Client: What chemical problem does this site on the bacterial toxin RNase RnlA/LsoA DBD domain-containing protein, from the unclassified Microgenomates group, pose for an antibody?

Consultant: Its helices and loops mix acidic, basic and greasy side chains. A binder has to cover the hydrophobic parts while offering partners to the charges it buries.

Client: The target sequence is: MPGPITIKLDEQQPWFQYLTPDQKALVRQSFVLLNRERTNRQPAFTDYSFVIFPLAKAYEGFIKKFLFDLDIIGQAAYESDHFRIGKSLNPDLSPRYRDPDWVVDRLDRLCGTIKSQSYSQLLWQTWKACRNQLFHYFPHHQRSLSLKEAEDRLGQLIQTMEITLNCPAFTRVTSSDTIQP

The starting antibody Fv is: VH: DVQLQESGPSLVKPSQTLSLTCSVTGDPELVPNLSWIRKFPGNRLEYMGYVDYDGNTYYNPSLKSRISITRDTSKNQYYLDLNSVTTEDTATYYCANRSLSYWGQGTLVTVSA VL: DIVLTQSPATLSVTPGNSVSLSCRASQSVDTELHWYQQKSHESPRLLIKYASWRLSGIPSRFSGSGSGTDFTLSINSVETEDFGMYFCQQSLEWPVTFGGGTKLEIK

The predicted pose of the binder on its target:
């Protein structure tokens, strides 16, 4: 197994090129924070989750944009303050609460699976690990992240975005029609 | 895979309404939002507008109240109406998905007296 | 509306040579710039998304670059099947707009 790899932002990668200008700015901010902490060892912080939050926010925007570009959600939902990842992609949401904004089945029908994991599961698990679970405070079980753990979460967010853009419904080339009577 | 096919008259007189149909066959889930695009003589392309999954419409301001895009989801058919046409509306008309990755074959409509 | 200006309007090339097609935006479109090919009597075909992302099934001789206002579509070693019209398109701001096109023709 290769050892830990220092993550570096490559703005030429398709996942970054896909992002909106605001989302790109958020990704850059996470890397500015990461690089400053790598090169400036004073003072040490107890928790480095602040490094993750801008990219996690961009990831939330990425999910909305991706769902919109696949036509899984409409313009109104895409622009709405009320569209929530915690509801829309939660595979454990009780069936009685599943309304048209619950998109798990539609997403998985269009994108299928990768290595026995559905795309909705991948997106959901990454969101939980990199955003949702970081907001909880447990009095007897703290969730503090080292700088290395924060870097690993940035890598996870990026890898998930890279994989997600390989969804077949998103990458398919439409054949040009050639008509030769 | 999905197929898009435009149909309608090839000749329309000025001041009339140009009416076209786009039929979607194959996998219609690949085109839940349907757009219309036209290519003028001289190869200029114009995105005319689209209708989304929820039935909302989004029109190019250049066409304002002249354009209407509607749909019949039970038939997987979409309709373009362009009112009060002039010879400047002579173009090849295409239907496509909103992100323009799936296109119909196009139909030439000539507006002539 | 964002105006996309493509140059040159016509590009004559001998098969086997390489070419570059330019698209310039009237204001920044960041990376929301896409490239289409349209051969005679065919519908447009999407080649490149987001400035540089070549779709699967598009030959590797096609590549895109640029961000902001200046974009380039490059074709390395042009083949006879590549002749036709090439359009850029931006998706950052409504309404979606296209460039005026570059005609690639045999020299």
């Amino acid at each position: 197994m290769p050892g830990p790899i220092t993550i570096k932002l490559d703005e030429q990668q398709p996942w970054f090129q896909y992002l909106t200008p605001d989302q790109k700015a958020l990704v850059r901010q996470s890397f500015v924070l990461l690089n400053r902490e790598r090169t400036n060892r004073q003072p040490a912080f107890t928790d480095y989750s602040f490094v993750i939050f801008p990219l996690a926010k961009a990831y939330e925007g990425f999910i909305k944009k991706f769902l919109f570009d696949l036509d899984i959600i409409g313009q109104a939902a895409y622009e709405s303050d009320h569209f929530r990842i915690g509801k829309s992609l939660n595979p454990d949401l009780s069936p009685r609460y599943r309304d048209p904004d619950w998109v798990v089945d539609r997403l998985d029908r269009l994108c299928g699976t990768i290595k026995s994991q559905s795309y909705s599961q991948l997106l959901w698990q990454t969101w939980k690990a990199c955003r949702n679970q970081l907001f909880h405070y447990f009095p007897h079980h703290q969730r503090s992240l080292s700088l290395k753990e924060a870097e690993d979460r940035l890598g996870q967010l990026i890898q998930t975005m890279e994989i997600t853009l390989n969804c077949p419904a998103f990458t398919r080339v439409t054949s040009s029609d050639t008509i030769q009577p | 895979d999905v197929q898009l096919q435009e149909s309608g008259p090839s000749l329309v007189k000025p001041s009339q309404t140009l009416s076209l149909t786009c039929s979607v066959t194959g996998d219609p889930e690949l085109v839940p939002n349907l757009s219309w695009i036209r290519k003028f003589p001289g190869n200029r392309l114009e995105y005319m507008g689209y209708v989304d999954y929820d039935g909302n419409t989004y029109y190019n301001p250049s066409l304002k109240s002249r354009i209407s895009i509607t749909r019949d989801t039970s038939k997987n058919q979409y309709y373009l109406d362009l009112n009060s046409v002039t010879t400047e509306d002579t173009a090849t008309y295409y239907c496509a998905n909103r992100s323009l990755s799936y296109w119909g074959q196009g139909t030439l409509v000539t507006v002539s007296a | 509306d964002i105006v996309l200006t493509q140059s040159p309007a016509t590009l004559s090339v001998t098969p086997g040579n390489s070419v570059s097609l330019s698209c310039r935006a009237s204001q920044s479109v960041d990376t929301e710039l896409h490239w289409y090919q349209q051969k005679s009597h065919e519908s447009p075909r999407l080649l490149i998304k987001y400035a540089s992302w070549r779709l699967s099934g598009i030959p590797s001789r096609f590549s895109g670059s640029g961000s902001g206002t200046d974009f380039t579509l490059s074709i390395n070693s042009v083949e006879t099947e590549d002749f036709g019209m090439y359009f850029c398109q931006q998706s950052l701001e409504w309404p979606v707009t296209f460039g005026g096109g570059t005609k690639l023709e045999i020299k």

Numbering runs sequentially along each chain. How are mutants judged?

Consultant: Each is compared with the parent sequence, the best design so far. Every structure is predicted, and every verdict on binding is computed from those structures rather than measured.

Client: What happens with heavy-chain aspartate 52 to histidine plus heavy-chain arginine 98 to glycine?

Consultant: Computed binding goes down sharply. In the parent, Arg98 in CDR-H3 forms salt bridges with the target's Asp69 and Asp71 and hydrogen-bonds to its Phe68 backbone, while Asp52 only grazes the target. Losing that positive charge is the likelier cause, but the changes come together and the mutant has no reliable pose.

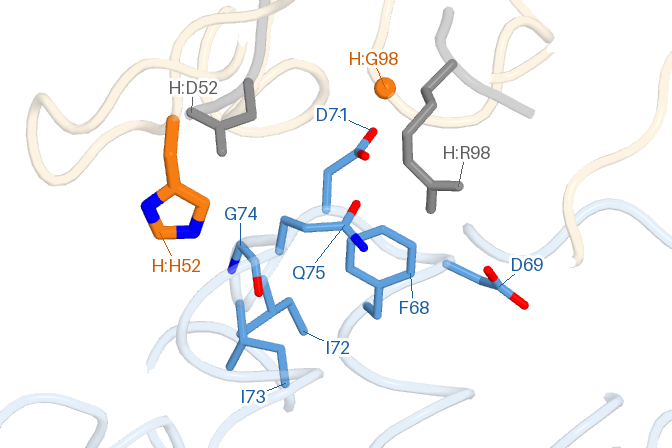
Heavy-chain aspartate 52 to histidine and arginine 98 to glycine near target Phe68, Asp69, Asp71 and Gln75, with old side chains gray, new ones orange and target residues blue. Here and below, any dashes link polar atoms that lie close in one sampled model; only those that persist from model to model count as bonds in the text.

Client: And heavy-chain tyrosine 50 to glutamate with heavy-chain serine 101 to glycine?

Consultant: Predicted affinity is much lower. Tyr50 in CDR-H2 hydrogen-bonds to the target's Gln75, whereas Ser101 has no stable contact. Glutamate may fall short of that partner, though the mutant's placement is too uncertain to tell.

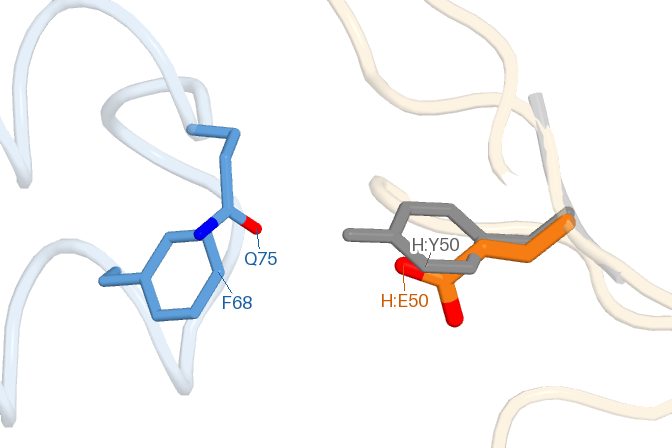
Heavy-chain tyrosine 50 to glutamate, overlaid on the parent's pose, with target Phe68 and Gln75.

Client: How about heavy-chain tyrosine 58 to threonine and light-chain glutamate 32 to tryptophan?

Consultant: That mutant comes out behind in the prediction. It gives up a ring resting on the target's Gln75 and a CDR-L1 salt bridge to its Lys65. Either loss could matter, and no dependable pose shows what replaces them.

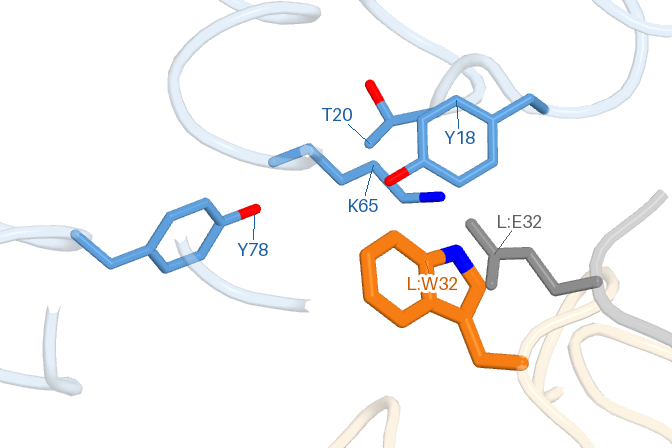
Light-chain glutamate 32 to tryptophan near target Tyr18, Thr20 and Lys65.

Client: What does light-chain tyrosine 50 to arginine do?

Consultant: This single change is predicted to impair binding severely. Tyr50 in CDR-L2 lies against the target's Tyr18 and Lys65 and hydrogen-bonds to its Asp69. The new arrangement is unresolved, but arginine presumably loses the ring's fit and brings positive charge beside Lys65.

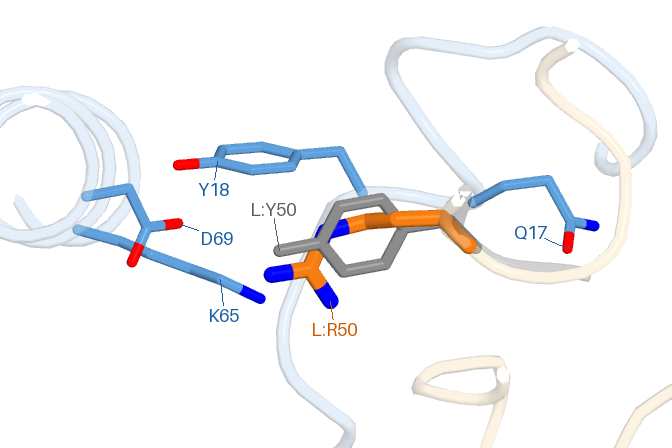
Light-chain tyrosine 50 to arginine, overlaid on the parent's pose, with target Tyr18, Lys65 and Asp69.

Client: Take heavy-chain asparagine 33 to arginine with light-chain leucine 92 to tyrosine.

Consultant: Computed binding goes down. Asn33 in CDR-H1 hydrogen-bonds to the target's Asp71, and Leu92 brushes its Pro21. Arginine could pair with aspartate in principle, but both replacements are bulkier and may crowd the interface. Without a trustworthy pose, that remains a guess.

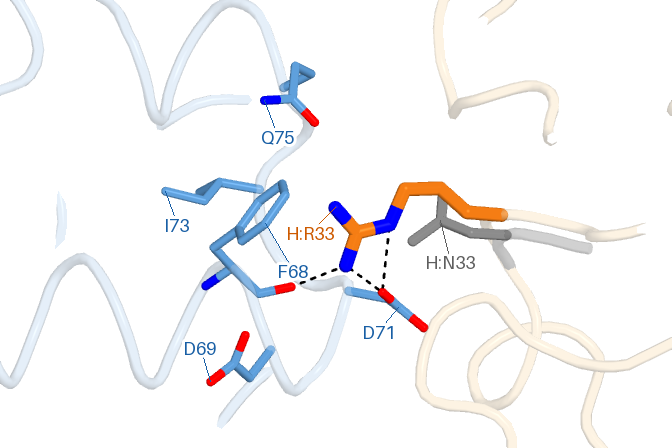
Heavy-chain asparagine 33 to arginine near target Asp69, Asp71 and Ile73.

Client: What about lysine 49 to arginine and serine 52 to valine, both light-chain?

Consultant: The pair comes out behind in the prediction. Framework Lys49 hydrogen-bonds to the backbone of the target's Phe170, and Ser52 skims its Gln17. Arginine's broader tip or valine's branching might fit poorly, but the model cannot place this mutant with confidence.

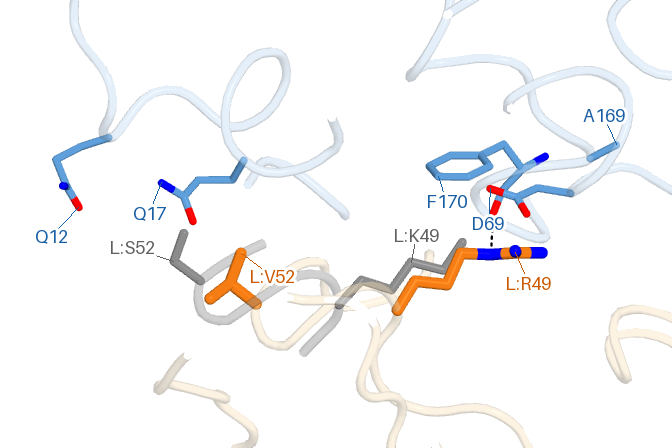
Light-chain lysine 49 to arginine and serine 52 to valine near target Gln17 and Phe170.

Client: And light-chain serine 56 to arginine?

Consultant: Predicted affinity is lower. Ser56 in CDR-L2 makes only glancing contact with the target's Thr171 and Val173, and the mutant has no settled pose, so the contacts do not explain the drop.

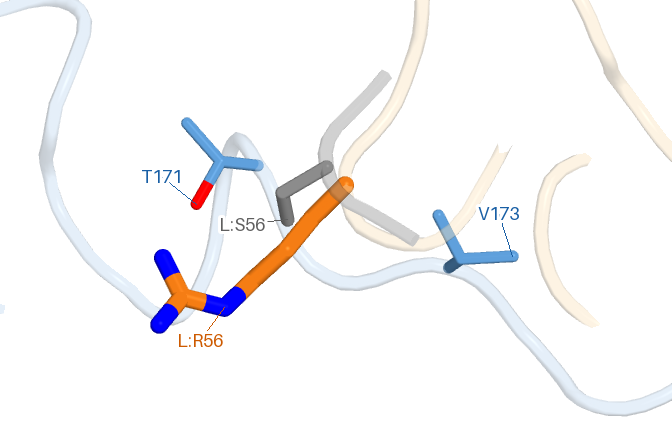
Light-chain serine 56 to arginine, overlaid on the parent's pose, with target Thr171 and Val173.

Client: How does heavy-chain tyrosine 53 to leucine fare?

Consultant: It is predicted to improve binding greatly, and becomes the parent sequence. The CDR-H2 tyrosine hardly reaches the target's Arg106, whereas leucine nestles against its Ile72 and Ile73. A compact, branched hydrocarbon seems to suit this greasy stretch of loop.

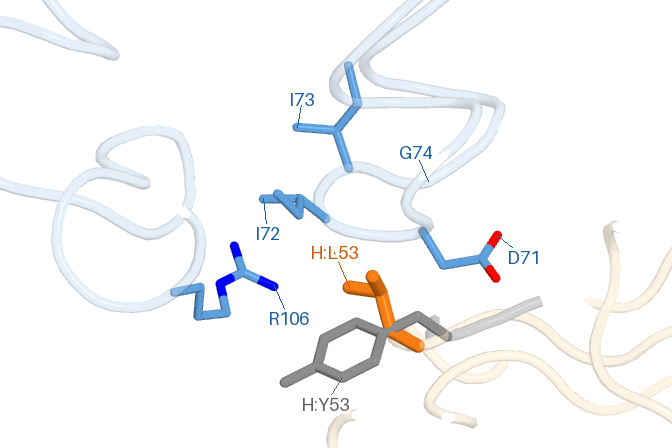
Heavy-chain tyrosine 53 to leucine near target Ile72, Ile73 and Arg106.

Client: What comes of heavy-chain proline 32 to lysine?

Consultant: Computed binding goes up, and the change is carried forward. Both residues touch the target's Asp71, but Lys32 adds a hydrogen bond through its backbone. Proline lacks a backbone NH, so gaining one may matter more than the charge. Heavy-chain Asn33, Asp52 and Ser99 also gain hydrogen bonds, although Arg98 loses its bond to the target's Phe68 and its salt bridge to Asp71.

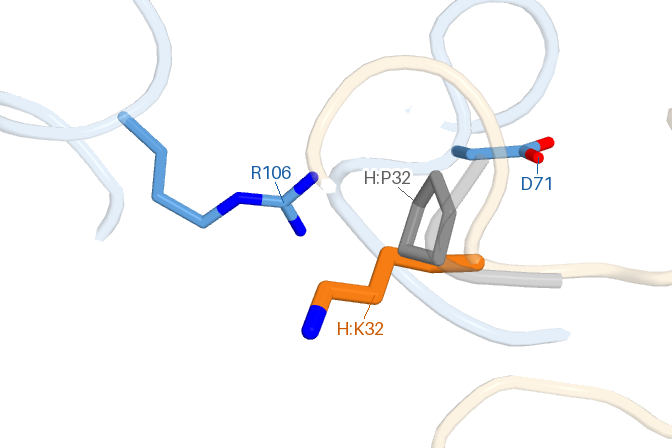
Heavy-chain proline 32 to lysine near target Asp71 and Arg106.

Client: And light-chain aspartate 30 to glutamine?

Consultant: It comes out far behind in the prediction. Asp30 in CDR-L1 touches the target's Pro21 and forms a salt bridge with its Lys24. Glutamine keeps only the Pro21 contact, which suggests that a polar but neutral group cannot replace the charge.

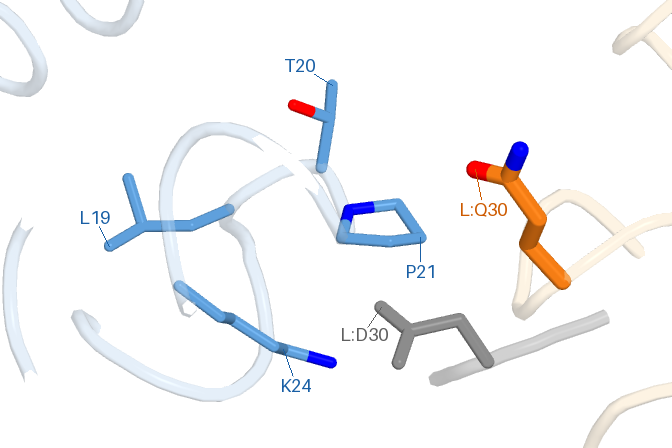
Light-chain aspartate 30 to glutamine near target Pro21 and Lys24.

Client: What about light-chain threonine 31 to alanine?

Consultant: The change is predicted to impair binding. Thr31 hydrogen-bonds to the target's Lys24 and Gln17 backbone. Alanine still touches Gln17 but makes neither bond, so the missing hydroxyl is the probable cause.

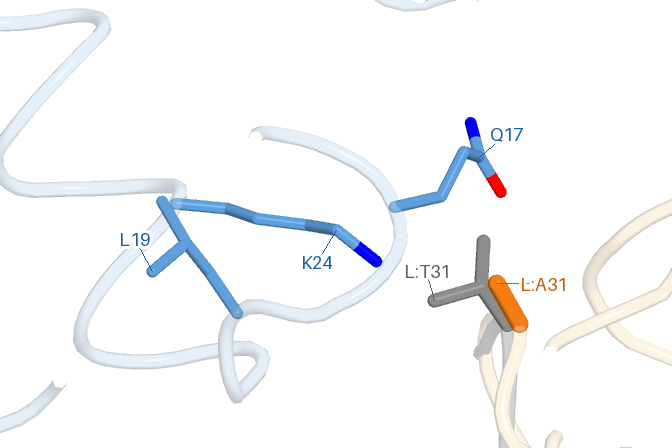
Light-chain threonine 31 to alanine near target Gln17 and Lys24.

Client: Suppose light-chain lysine 49 goes to leucine.

Consultant: Predicted affinity is essentially unchanged, and the parent stays. Leucine keeps contact with the target's Phe170 but drops the hydrogen bond, and light-chain Ser56 loses a backbone bond to the target's Thr171. The lysine's charge thus looks dispensable, so the earlier arginine and valine mutant may suffer from shape or from the valine.

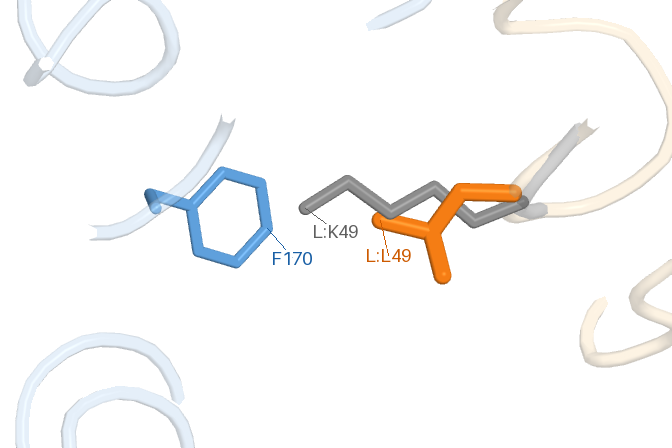
Light-chain lysine 49 to leucine beside target Phe170.

Client: How do leucine 30 to tyrosine and asparagine 56 to aspartate, both heavy-chain, turn out?

Consultant: They come out about level in the prediction, so neither is adopted here. In CDR-H1, Leu30 touches only the target's Leu110, while tyrosine also reaches Ala169 and hydrogen-bonds to Arg172. Position 56 grazes the target's Ala76 either way. The added contacts may bring little, or the aspartate may offset them.

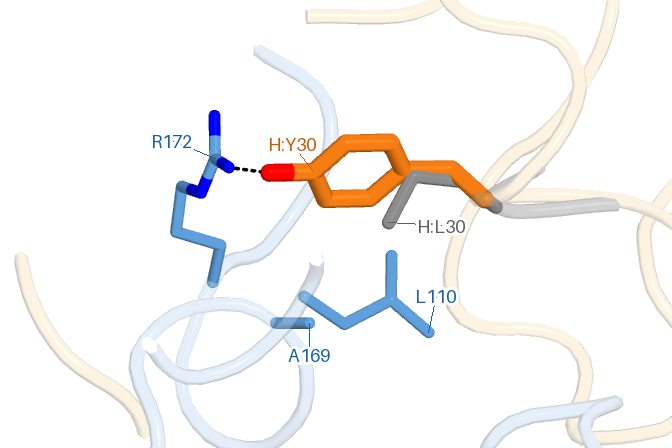
Heavy-chain leucine 30 to tyrosine near target Leu110, Ala169 and Arg172.

Client: And heavy-chain leucine 30 to tyrosine with light-chain tryptophan 53 to methionine?

Consultant: Predicted affinity is higher, and both changes join the parent sequence. Tyr30 makes the same added contacts. In CDR-L2, methionine keeps tryptophan's contacts with the target's Pro14 and Phe170 but loses Leu165. Its flexibility may let the loop settle, since light-chain Ser56 now rests against the target's Thr171. Neither change appears alone, so the credit cannot be divided.

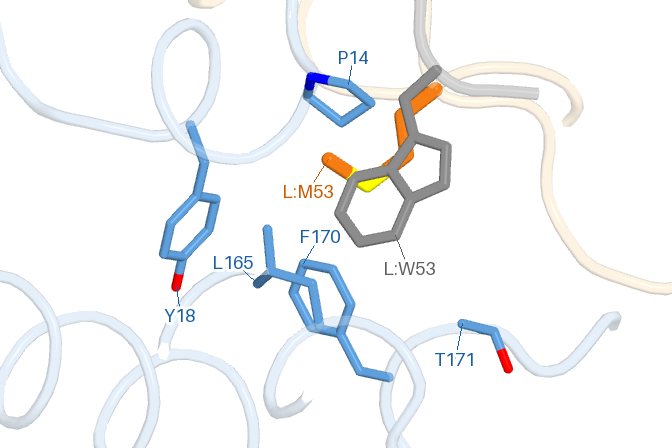
Light-chain tryptophan 53 to methionine near target Pro14, Leu165 and Phe170.

Client: What of aspartate 27 to threonine with leucine 53 to proline, both heavy-chain?

Consultant: Computed binding goes down. Threonine loses Asp27's salt bridge to the target's Arg109. Leu53, by now lying against the target's Ile73 and Gly74, gives way to a proline that scarcely reaches Gly74. Heavy-chain Glu29 and Tyr30 shed contacts too. Either change could be responsible.

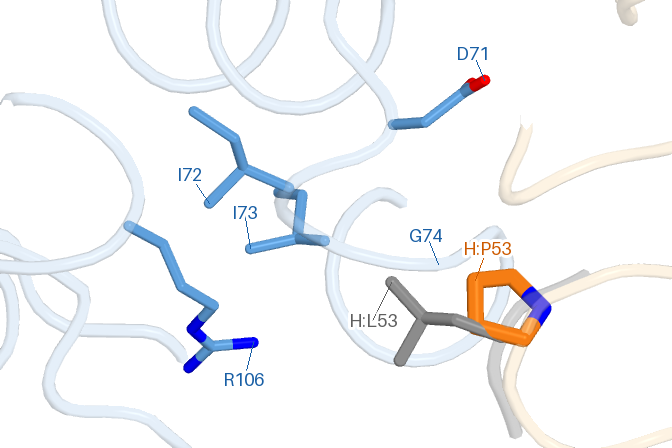
Heavy-chain leucine 53 to proline near target Ile72, Ile73 and Gly74.

Client: And light-chain aspartate 30 to methionine?

Consultant: Predicted affinity is far lower. Like glutamine, methionine touches the target's Pro21 but loses Lys24. Two neutral replacements with the same result point to the salt bridge, although both are also longer than aspartate.

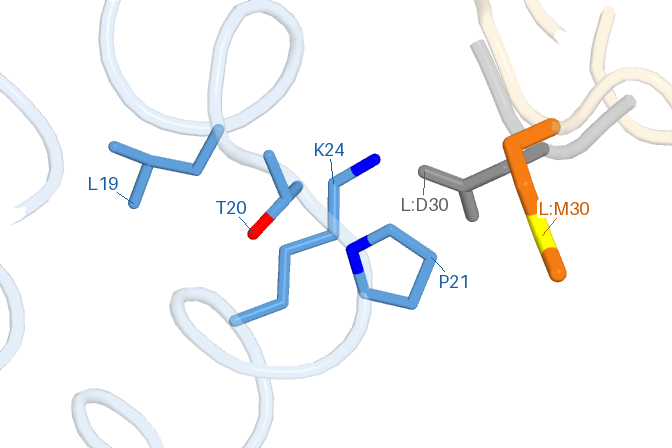
Light-chain aspartate 30 to methionine near target Pro21 and Lys24.

Client: Which design is best overall?

Consultant: The one carrying heavy-chain leucine 30 to tyrosine, proline 32 to lysine and tyrosine 53 to leucine, plus light-chain tryptophan 53 to methionine. It comes out far ahead of the start in the prediction, with a confidently modelled interface.

Its sequence is: VH: DVQLQESGPSLVKPSQTLSLTCSVTGDPEYVKNLSWIRKFPGNRLEYMGYVDLDGNTYYNPSLKSRISITRDTSKNQYYLDLNSVTTEDTATYYCANRSLSYWGQGTLVTVSA VL: DIVLTQSPATLSVTPGNSVSLSCRASQSVDTELHWYQQKSHESPRLLIKYASMRLSGIPSRFSGSGSGTDFTLSINSVETEDFGMYFCQQSLEWPVTFGGGTKLEIK

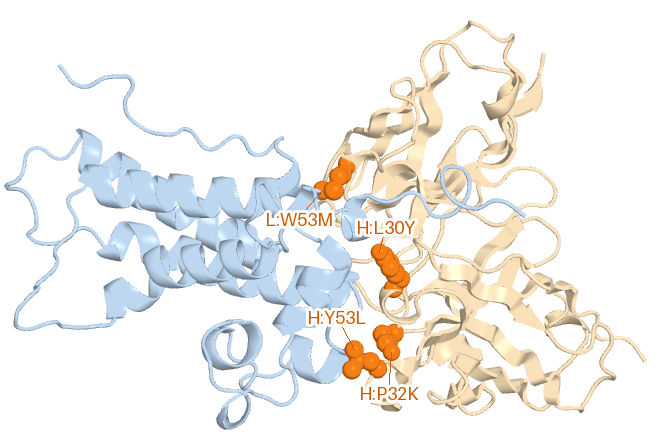
The final complex, with the target pale blue, the binder pale orange and side chains that differ from the start as orange spheres.

Client: So what does this target want from a binder?

Consultant: On the light chain, the predictions favor aspartate at 30 and a hydroxyl at 31 facing the target's Lys24, and tyrosine at 50 against its Tyr18, Lys65 and Asp69. Position 49 tolerates lysine or leucine. On the heavy chain, they favor leucine at 53 against the target's loop around Ile73, and a residue at 32 whose backbone can bond to its Asp71.

Evidence from paired changes is weaker. It supports keeping heavy-chain Asp27, Asn33, Tyr50, Tyr58 and Arg98 and light-chain Glu32, and combining heavy-chain Tyr30 with light-chain Met53.

The predictions argue against neutralizing light-chain Asp30, removing the hydroxyl of light-chain Thr31, or putting arginine at light-chain 50 or 56. They favor preserving the existing charge pairs while refining the fit around them.